The target is a class I SAM-dependent methyltransferase from Rhodobacterales: MTAAPHITPFGPEGPELTFPQKVGDVVCAAYERASVIVEYGSGGSTAFGASRAGKTLYSVEGSRDWHGAMEAHFAARPPQADLHLIYEDVGPTADWAWPKGNGKWFRYPDYCFGVWQRPDLKAPDLVLIDGRFRMGCFFATWVSIPRPVTVLFDDYKGRRDRYGLIEEFVPVTAMHGRMAEFALAPVDHLPASALYPLLKAFQEKA

The starting design is a 73-residue minibinder: QFPRRARLIKEIIIELVAILKEEEEDDDDDDDDDNGMSDEELLDRVIKKLEDEDPDNSEEAKEKLKFVKKLIQ

Folding the sequences together gives this model.
């Protein structure tokens, strides 16, 4: 059986922002201020950033079908930004790119770290965490950045009992409804107490 | 530069995830941070695994070991 035909998961106008309005306003304002953006989870924010000349945007996506739809969209409507759509294969995915089973568990660190291994990566000033492995994405960002960044972490509030381990190391600087904001600085060394949380983070699909 | 740093950390993470999955298979579903392994014990297991993978003490294994020791205070 040949590969199934592409299914476009969004309408002809492209992917849309799905955040509550106040959260979306924060994301858009942050994107407008930023020069270089790393984005985990492609979608309406990708289209927003891509429509703005002078920006560089690296967008990581785990869903093969969603990534394909994003590529087709920008092939038909070339971005004004320097856009890099990045597919990280984590095995078959369900809604919101949740990996089905753990067949490719060894790829989970690549979802988080892959963008940071790019030789063409410009040092970002904004990271949006809105995909899978959000704890892993946070820690990958923290240990990889060469200069301070703003991190926007969506859906933090609803899972703060789990994600809040981050706050033992880095304080939340603002809450925007469900979204947390961090002012994240580079580190040369981690406290030993961060080791186990960091390692467990790459097993957490959320 | 930071691409190399990220690569080394990722490689170490993969080894450690493999260790944790072996522990999970040998234990029940209560997979939490309190299953009897301290941060120091985990680091010791990482170091031992890296040493075992390179009994001839290759430069790559030395680099990974040096990086792990430097990364953790």
């Amino acid at each position: 059986m040949t590969a199934a035909p592409h299914i476009t998961p969004f309408g002809p106008e492209g992917p849309e922002l799905t955040f509550p309005q106040k959260v979306g306003d924060v994301v858009c304002a942050a994107y407008e201020r930023a020069s270089v953006i790393v984005e985990y989870g492609s979608g309406g924010s990708t289209a927003f950033g891509a429509s703005r000349a002078g920006k560089t945007l690296y967008s990581v996506e785990g869903s093969r079908d969603w990534h394909g739809a994003m590529e087709a969209h920008f092939a038909a409507r070339p971005p004004q930004a320097d856009l890099h759509l990045i597919y990280e294969d984590v095995g078959p995915t369900a809604d919101w790119a949740w990996p089905k089973g753990n067949g490719k568990w060894f790829r989970y660190p690549d979802y988080c770290f892959g963008v940071w291994q790019r030789p063409d990566l410009k040092a970002p000033d904004l990271v949006l965490i809105d995909g899978r492995f959000r704890m892993g994405c946070f820690f990958a960002t923290w240990v990889s950045i060469p200069r301070p960044v703003t991190v926007l972490f969506d859906d933090y509030k609803g899972r703060r009992d789990r994600y809040g381990l981050i706050e033992e190391f880095v304080p939340v600087t603002a809450m925007h409804g469900r979204m947390a904001e961090f002012a994240l600085a580079p580190v040369d060394h981690l406290p030993a107490s961060a080791l186990y949380p960091l390692l467990k983070a790459f097993q957490e699909k959320a | 530069q930071f691409p190399r740093r990220a690569r080394l950390i990722k490689e170490i993470i993969i080894e450690l995830v493999a260790i944790l999955k072996e522990e999970e298979e040998d234990d029940d579903d209560d997979d939490d941070d309190d299953n009897g392994m301290s941060d120091e014990e985990l680091l010791d297991r990482v170091i031992k695994k890296l040493e075992d993978e390179d009994p001839d003490n290759s430069e790559e294994a030395k680099e990974k070991l040096k990086f792990v020791k430097k990364l953790i205070q």

The site is largely helical and hydrophobic. The binder's first helix lies across target Trp105, Pro109, Phe113, Trp116, Leu199 and Phe202. Its second helix meets target Ala192, Leu195 and Tyr196, and its C-terminal end runs along a target loop at His189 and Leu190. All structures and binding outcomes here are computed, and none has been measured. Each mutant is compared with its parent, the best design so far.

Binder Leu16, in the first helix, rests against target Leu199. Should we expect Leu16Ala to leave binding intact, or change it?

Result: Predicted binding stays about the same, and the parent is retained. Alanine still reaches target Leu199, suggesting that leucine's extra bulk adds little.

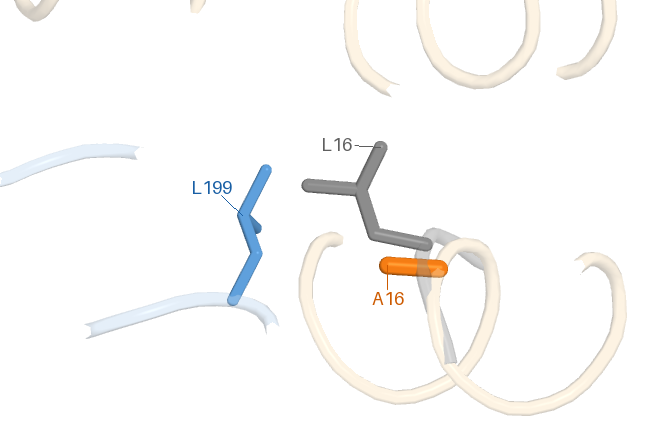
Leu16Ala beside target Leu199, with the old side chain in gray, the new one in orange and target residues in blue. Dashes in these pictures mark polar contacts in a single prediction; a bond that most other predictions lack is treated as absent in the text.

Binder Asp39, in the second helix, touches target Ala192. Does Asp39Pro leave binding unchanged?

Result: No, predicted binding goes up, and this mutant becomes the parent. Proline meets target Leu195, and the backbone of binder Met37 gains a hydrogen bond to target Tyr196. The rigid ring may steady the start of the helix and the preceding loop.

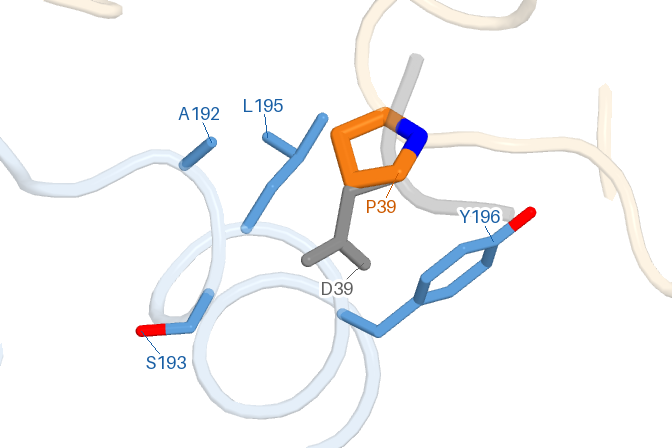
Asp39Pro with target Ala192, Ser193, Leu195 and Tyr196.

Binder Lys21, in the first helix, lies against target Trp105. How does Lys21Met fare compared with the parent?

Result: It is predicted to fare worse and is dropped. Methionine still touches target Trp105, but binder Val17 loses contact with target Gln203. Lysine's positive charge may suit the aromatic ring better.

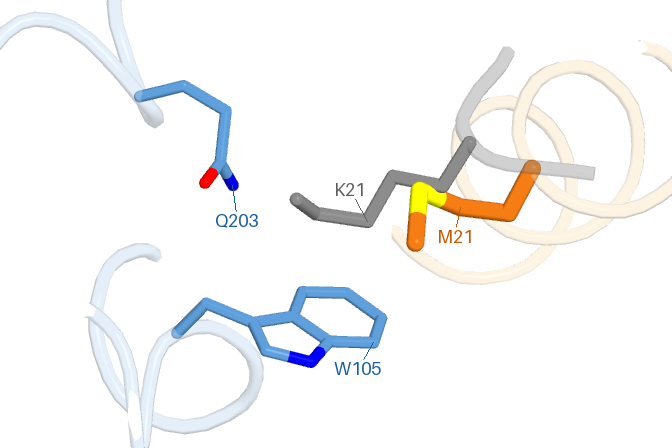
Lys21Met with target Trp105 and Gln203.

Binder Leu16 still contacts target Leu199. Does the Leu16Phe mutant gain or lose affinity?

Result: It loses predicted affinity, so leucine stays. Phenylalanine touches the same residue, so the contacts do not explain the loss. Since alanine is tolerated, the position may accept a smaller side chain more readily than a bulky ring.

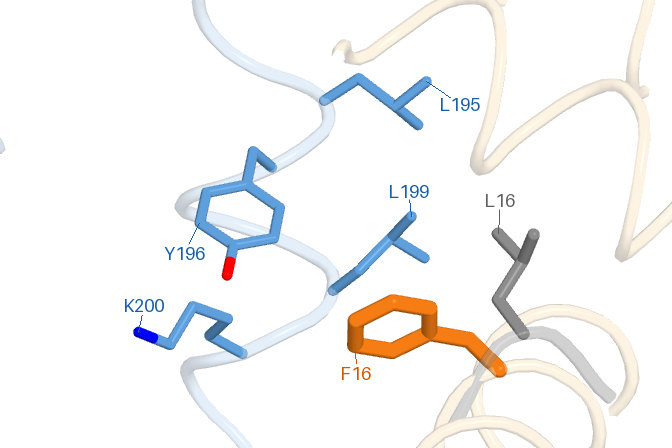
Leu16Phe with target Leu195, Tyr196, Leu199 and Lys200.

Binder Phe2, at the start of the first helix, sits against target Leu121 and Pro146. Is Phe2Thr likely to harm binding?

Result: No, it is predicted to help and is carried forward. Threonine contacts target Trp116 and Ser144 and hydrogen-bonds to the backbone of the latter. That bond plausibly outweighs the lost aromatic packing.

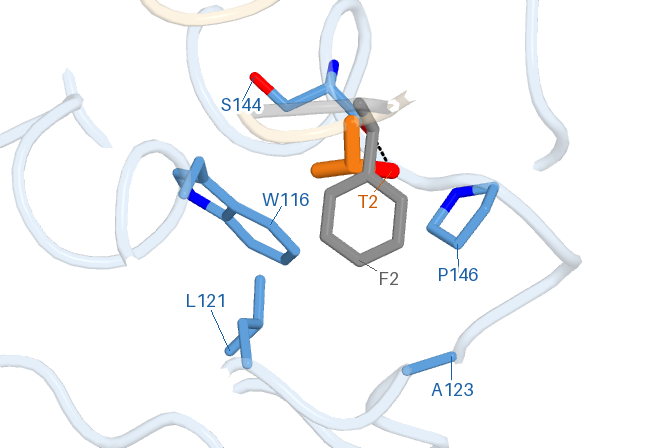
Phe2Thr with target Trp116, Leu121, Ser144 and Pro146.

Binder Val17, in the first helix, touches target Trp105 and Gln203. Would Val17Leu be worth keeping?

Result: Yes, modelled binding improves, and the substitution joins the parent. Leucine lies against target Leu199 and Gln203. Its longer nonpolar side chain probably reaches further into this hydrophobic patch.

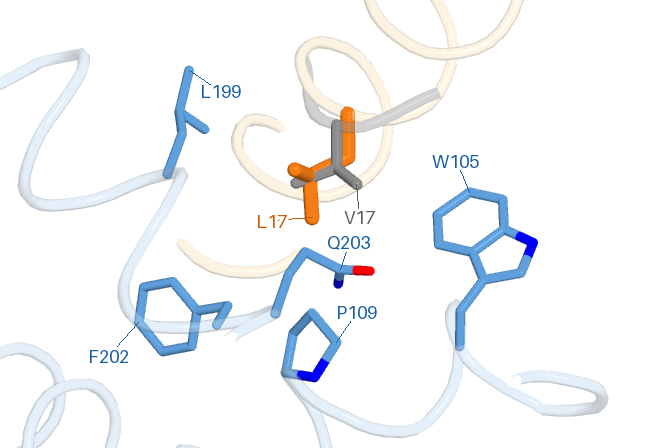
Val17Leu with target Trp105, Pro109, Leu199, Phe202 and Gln203.

Binder Leu17 now contacts target Leu199 and Gln203. Should we expect Leu17Gln to leave binding intact, or change it?

Result: Expect a large change for the worse, so leucine stays. Glutamine trades that packing for a hydrogen bond to the backbone of target Leu199. Elsewhere, binder Lys70 gains a hydrogen bond to target His189, but binder Arg5 loses one to target Asp188, and binder Leu43 parts from target Leu195. The new bonds probably cannot repay the cost of placing a polar amide among hydrophobic residues.

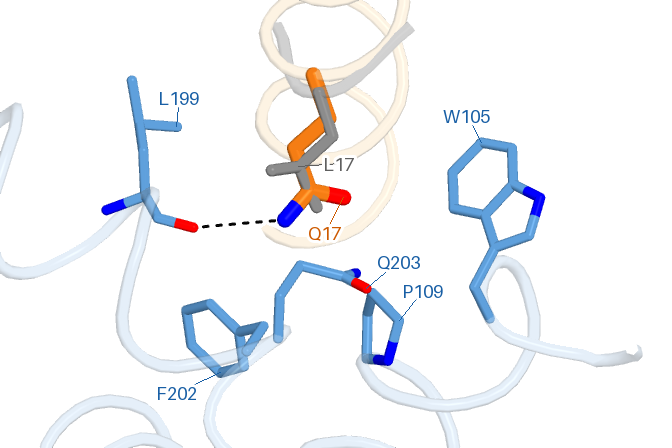
Leu17Gln with target Trp105, Pro109, Leu199, Phe202 and Gln203.

Binder Leu20, in the first helix, touches target Tyr196, which also hydrogen-bonds to the backbone of binder loop residue Met37. Binder Leu71, in the third helix, touches target Leu190. Does combining Leu20Val, Met37Leu and Leu71Phe leave binding unchanged?

Result: No, computed binding goes up, and all three are carried forward. Binder Val20 meets target Leu199, and binder Leu37 keeps the backbone bond. Binder Phe71 spreads over target Val143, His189 and Leu190, with a hydrogen bond between its backbone and that of Leu190. Binder Leu16 shifts to target Leu195, and binder Leu17 to target Pro109 and Phe202. The ring's broader packing may help, but this mutant alone cannot apportion the credit.

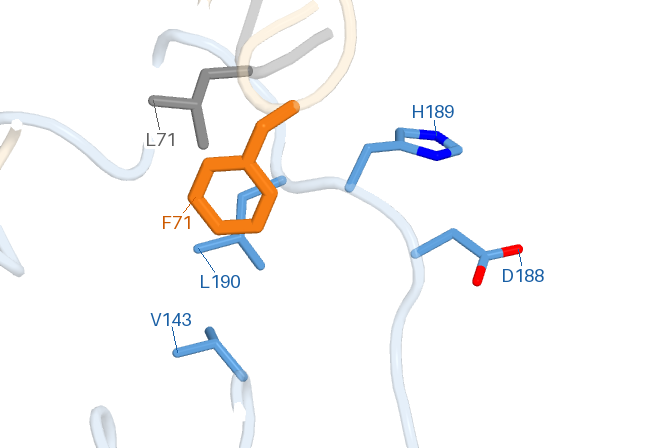
Leu71Phe with target Val143, Asp188, His189 and Leu190.

In this parent, binder Pro39 nestles against target Ala192, Ser193 and Tyr196. How does Pro39Leu fare?

Result: It is predicted to fare far worse, and proline stays. Leucine touches target Ala192 and Leu195, while binder Leu17 loses target Pro109 and Phe202. With both aspartate and leucine doing worse than proline, the ring's compact shape and rigidity probably matter more than hydrophobicity alone.

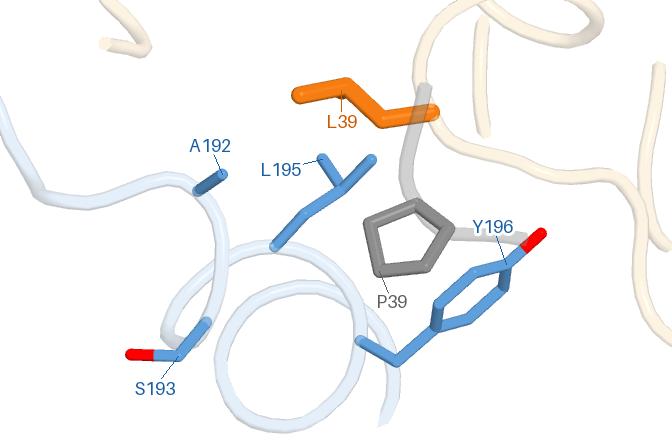
Pro39Leu with target Ala192, Ser193, Leu195 and Tyr196.

Binder Ser38, in the loop before the second helix, only grazes target Tyr196. Does the Ser38Thr mutant gain or lose affinity?

Result: Neither; predicted affinity is roughly conserved, and the parent stands. Threonine makes the same glancing contact, so its added methyl group seems to have little to do.

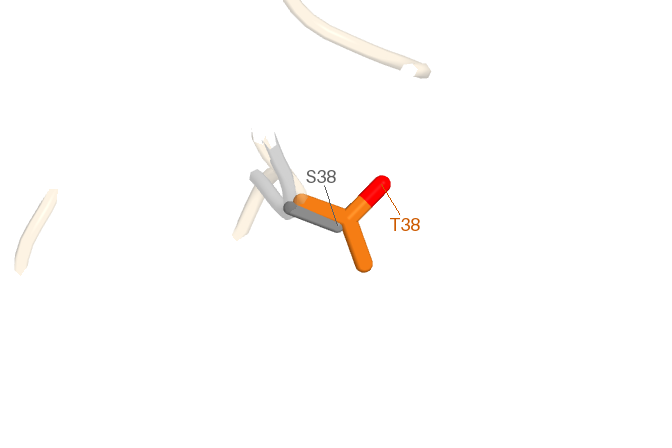
Ser38Thr, with no target residue close enough to be drawn.

Binder Gly36, in the same loop, also brushes target Tyr196. Is Gly36Met likely to harm binding?

Result: No, it is predicted to be neutral, and glycine is retained. Methionine finds no lasting partner on the target, which probably explains why the added side chain brings nothing.

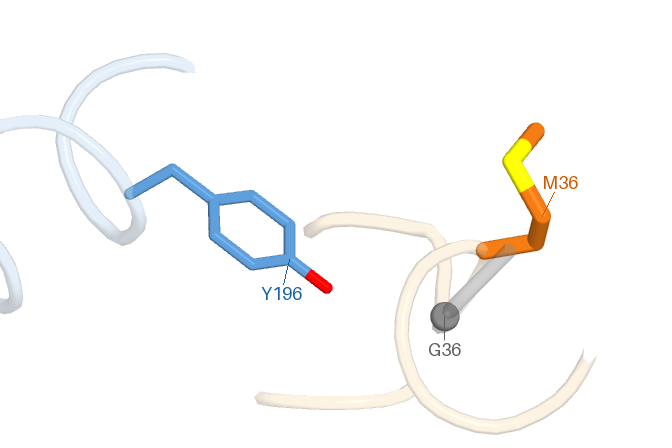
Gly36Met with target Tyr196.

Binder Phe71 covers target Val143, His189 and Leu190 and pairs its backbone with that of Leu190. Would the reversal Phe71Leu be worth keeping?

Result: No, predicted binding declines. Leucine only skims target His189 and Leu190, the backbone bond disappears, and binder Ile13 and Leu17 lose target Pro109. This isolates one substitution from the earlier trio and supports a contribution from phenylalanine, whose broad ring may hold the binder's end against the target loop.

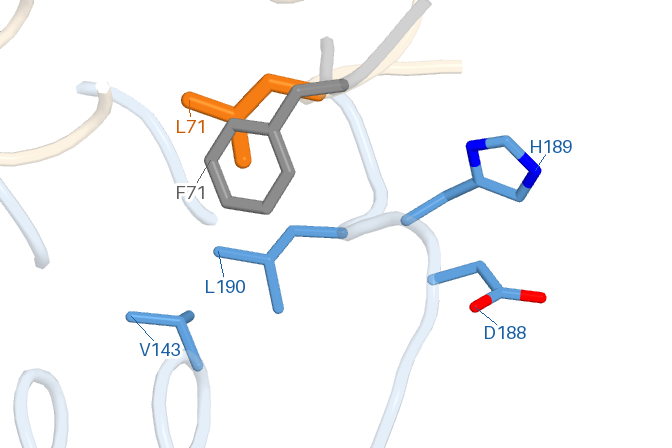
Phe71Leu with target Val143, Asp188, His189 and Leu190.

In the first helix, binder Pro3, Ala6 and Leu16 touch target Gln117, Trp116 and Leu195, respectively. Should we expect Pro3Ala, Ala6Asp and Leu16Ala together to leave binding intact, or change it?

Result: Predicted binding becomes far worse, and none is kept. Binder Ala3 makes only faint contact, and binder Ala16 meets target Leu199. Binder Asp6 hydrogen-bonds to target Ser144 and, through its backbone, to target Gln117, but both it and binder Thr2 lose their packing against target Trp116. A charge crowded beside that ring is a plausible cause. Leu16Ala is neutral alone in the starting design, but the three effects cannot be separated here.

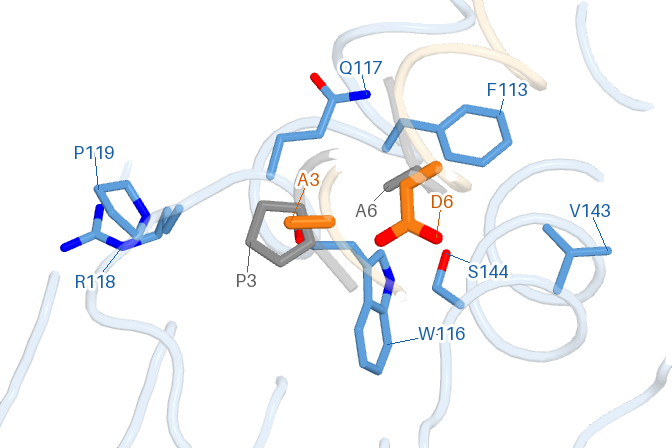
Ala6Asp and Pro3Ala with target Phe113, Trp116, Gln117 and Ser144.

Binder Glu40, in the second helix, just reaches target Ala192. Does Glu40Gln leave binding unchanged?

Result: Yes, modelled binding is about the same, and the parent stays. Glutamine makes no stable target contact, suggesting that the charge here matters little.

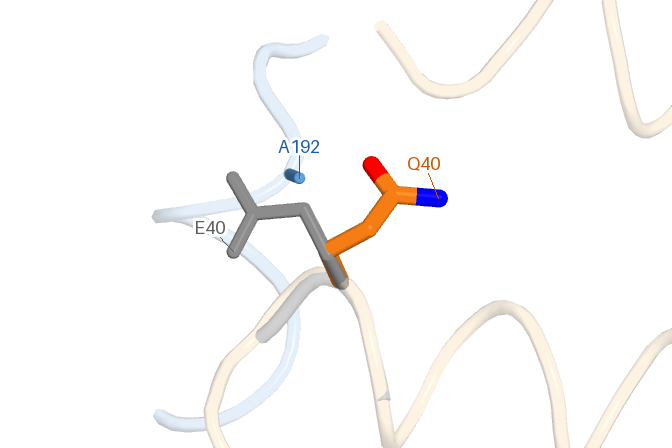
Glu40Gln with target Ala192.

Binder Asp33, in the acidic loop after the first helix, has no persistent contact with the target. How does Asp33Ser fare?

Result: It is predicted to fare about equally and is not adopted. Serine does not engage the target either, so the position probably lies outside the interface.

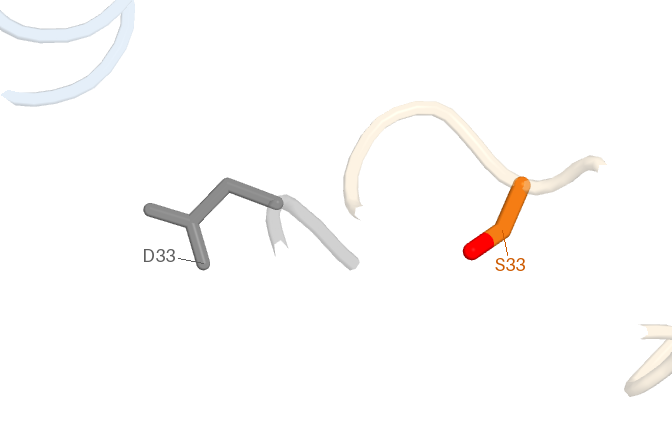
Asp33Ser, with the old binder laid onto the new pose and no target residue near enough to draw.

Binder Asp31, in that loop, likewise lacks a regular target partner. Does the Asp31Thr mutant gain or lose affinity?

Result: Neither; computed affinity is roughly conserved, and aspartate stays. Threonine also finds no partner, so removing this one charge appears unimportant.

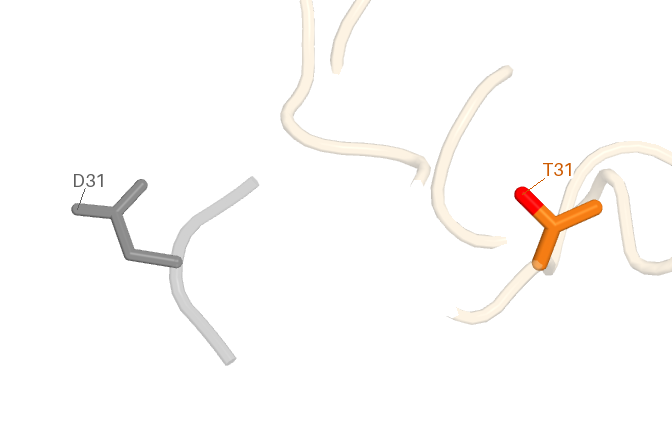
Asp31Thr, with the old binder overlaid on the new pose and no target residue within drawing range.

Binder Ile14, in the first helix, rests on target Pro109. Is Ile14Thr likely to harm binding?

Result: No, it is expected to be neutral, and the parent is retained. Threonine lightly brushes target Trp105, Phe106 and Pro109. Binder Ala18 gains contact with target Trp105 while binder Lys10 loses its hold on target Gln117, changes that may offset each other.

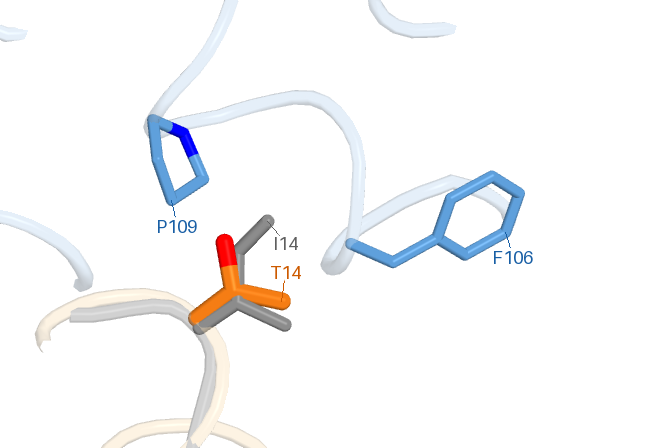
Ile14Thr with target Phe106 and Pro109.

The best design overall carries Phe2Thr, Val17Leu, Leu20Val, Met37Leu, Asp39Pro and Leu71Phe. It is predicted to bind far better than the start, and its interface is modelled with confidence.

Its sequence is: QTPRRARLIKEIIIELLAIVKEEEEDDDDDDDDDNGLSPEELLDRVIKKLEDEDPDNSEEAKEKLKFVKKFIQ

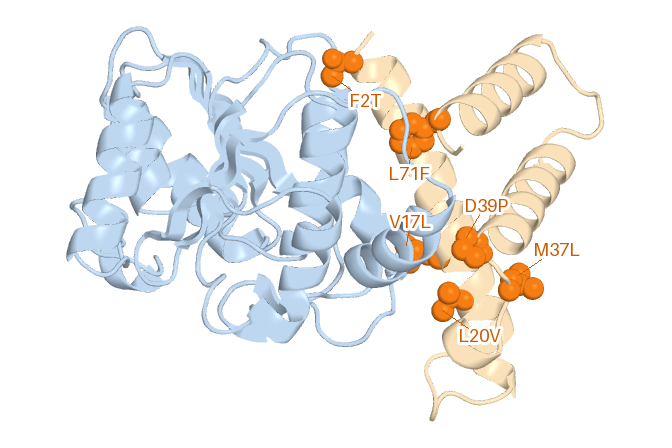
The whole final complex, with the target in pale blue, the binder in pale orange and side chains that differ from the start as orange spheres.

Against this target, the predictions favor a first helix with a nonpolar face. Binder Ala6, Ile9, Ile13, Leu17 and Val20 together cover target Trp105, Pro109, Phe113, Trp116, Leu199 and Phe202, and leucine is the best residue tried at binder position 17. Polar residues border that face. Binder Thr2 and Arg5 hydrogen-bond to the target backbone, binder Lys10 forms a salt bridge with target Asp110, and binder Lys21 lies against target Trp105. Binder Arg5, Ile9, Lys10 and Ile13 are never varied, so their importance is inferred from contacts alone. Beyond this helix, the predictions favor a rigid proline at binder position 39, beside target Ala192 and Tyr196, and an aromatic phenylalanine at binder position 71, against target Val143, His189 and Leu190.

The single substitutions tried at binder positions 14, 31, 33, 36, 38 and 40 make little predicted difference. The predictions argue against a binder with glutamine at 17, phenylalanine at 16, methionine at 21, leucine at 39 or 71, or the combination of Pro3Ala, Ala6Asp and Leu16Ala. A new hydrogen bond appears useful at the end of the first helix, but not where it costs packing along the hydrophobic face.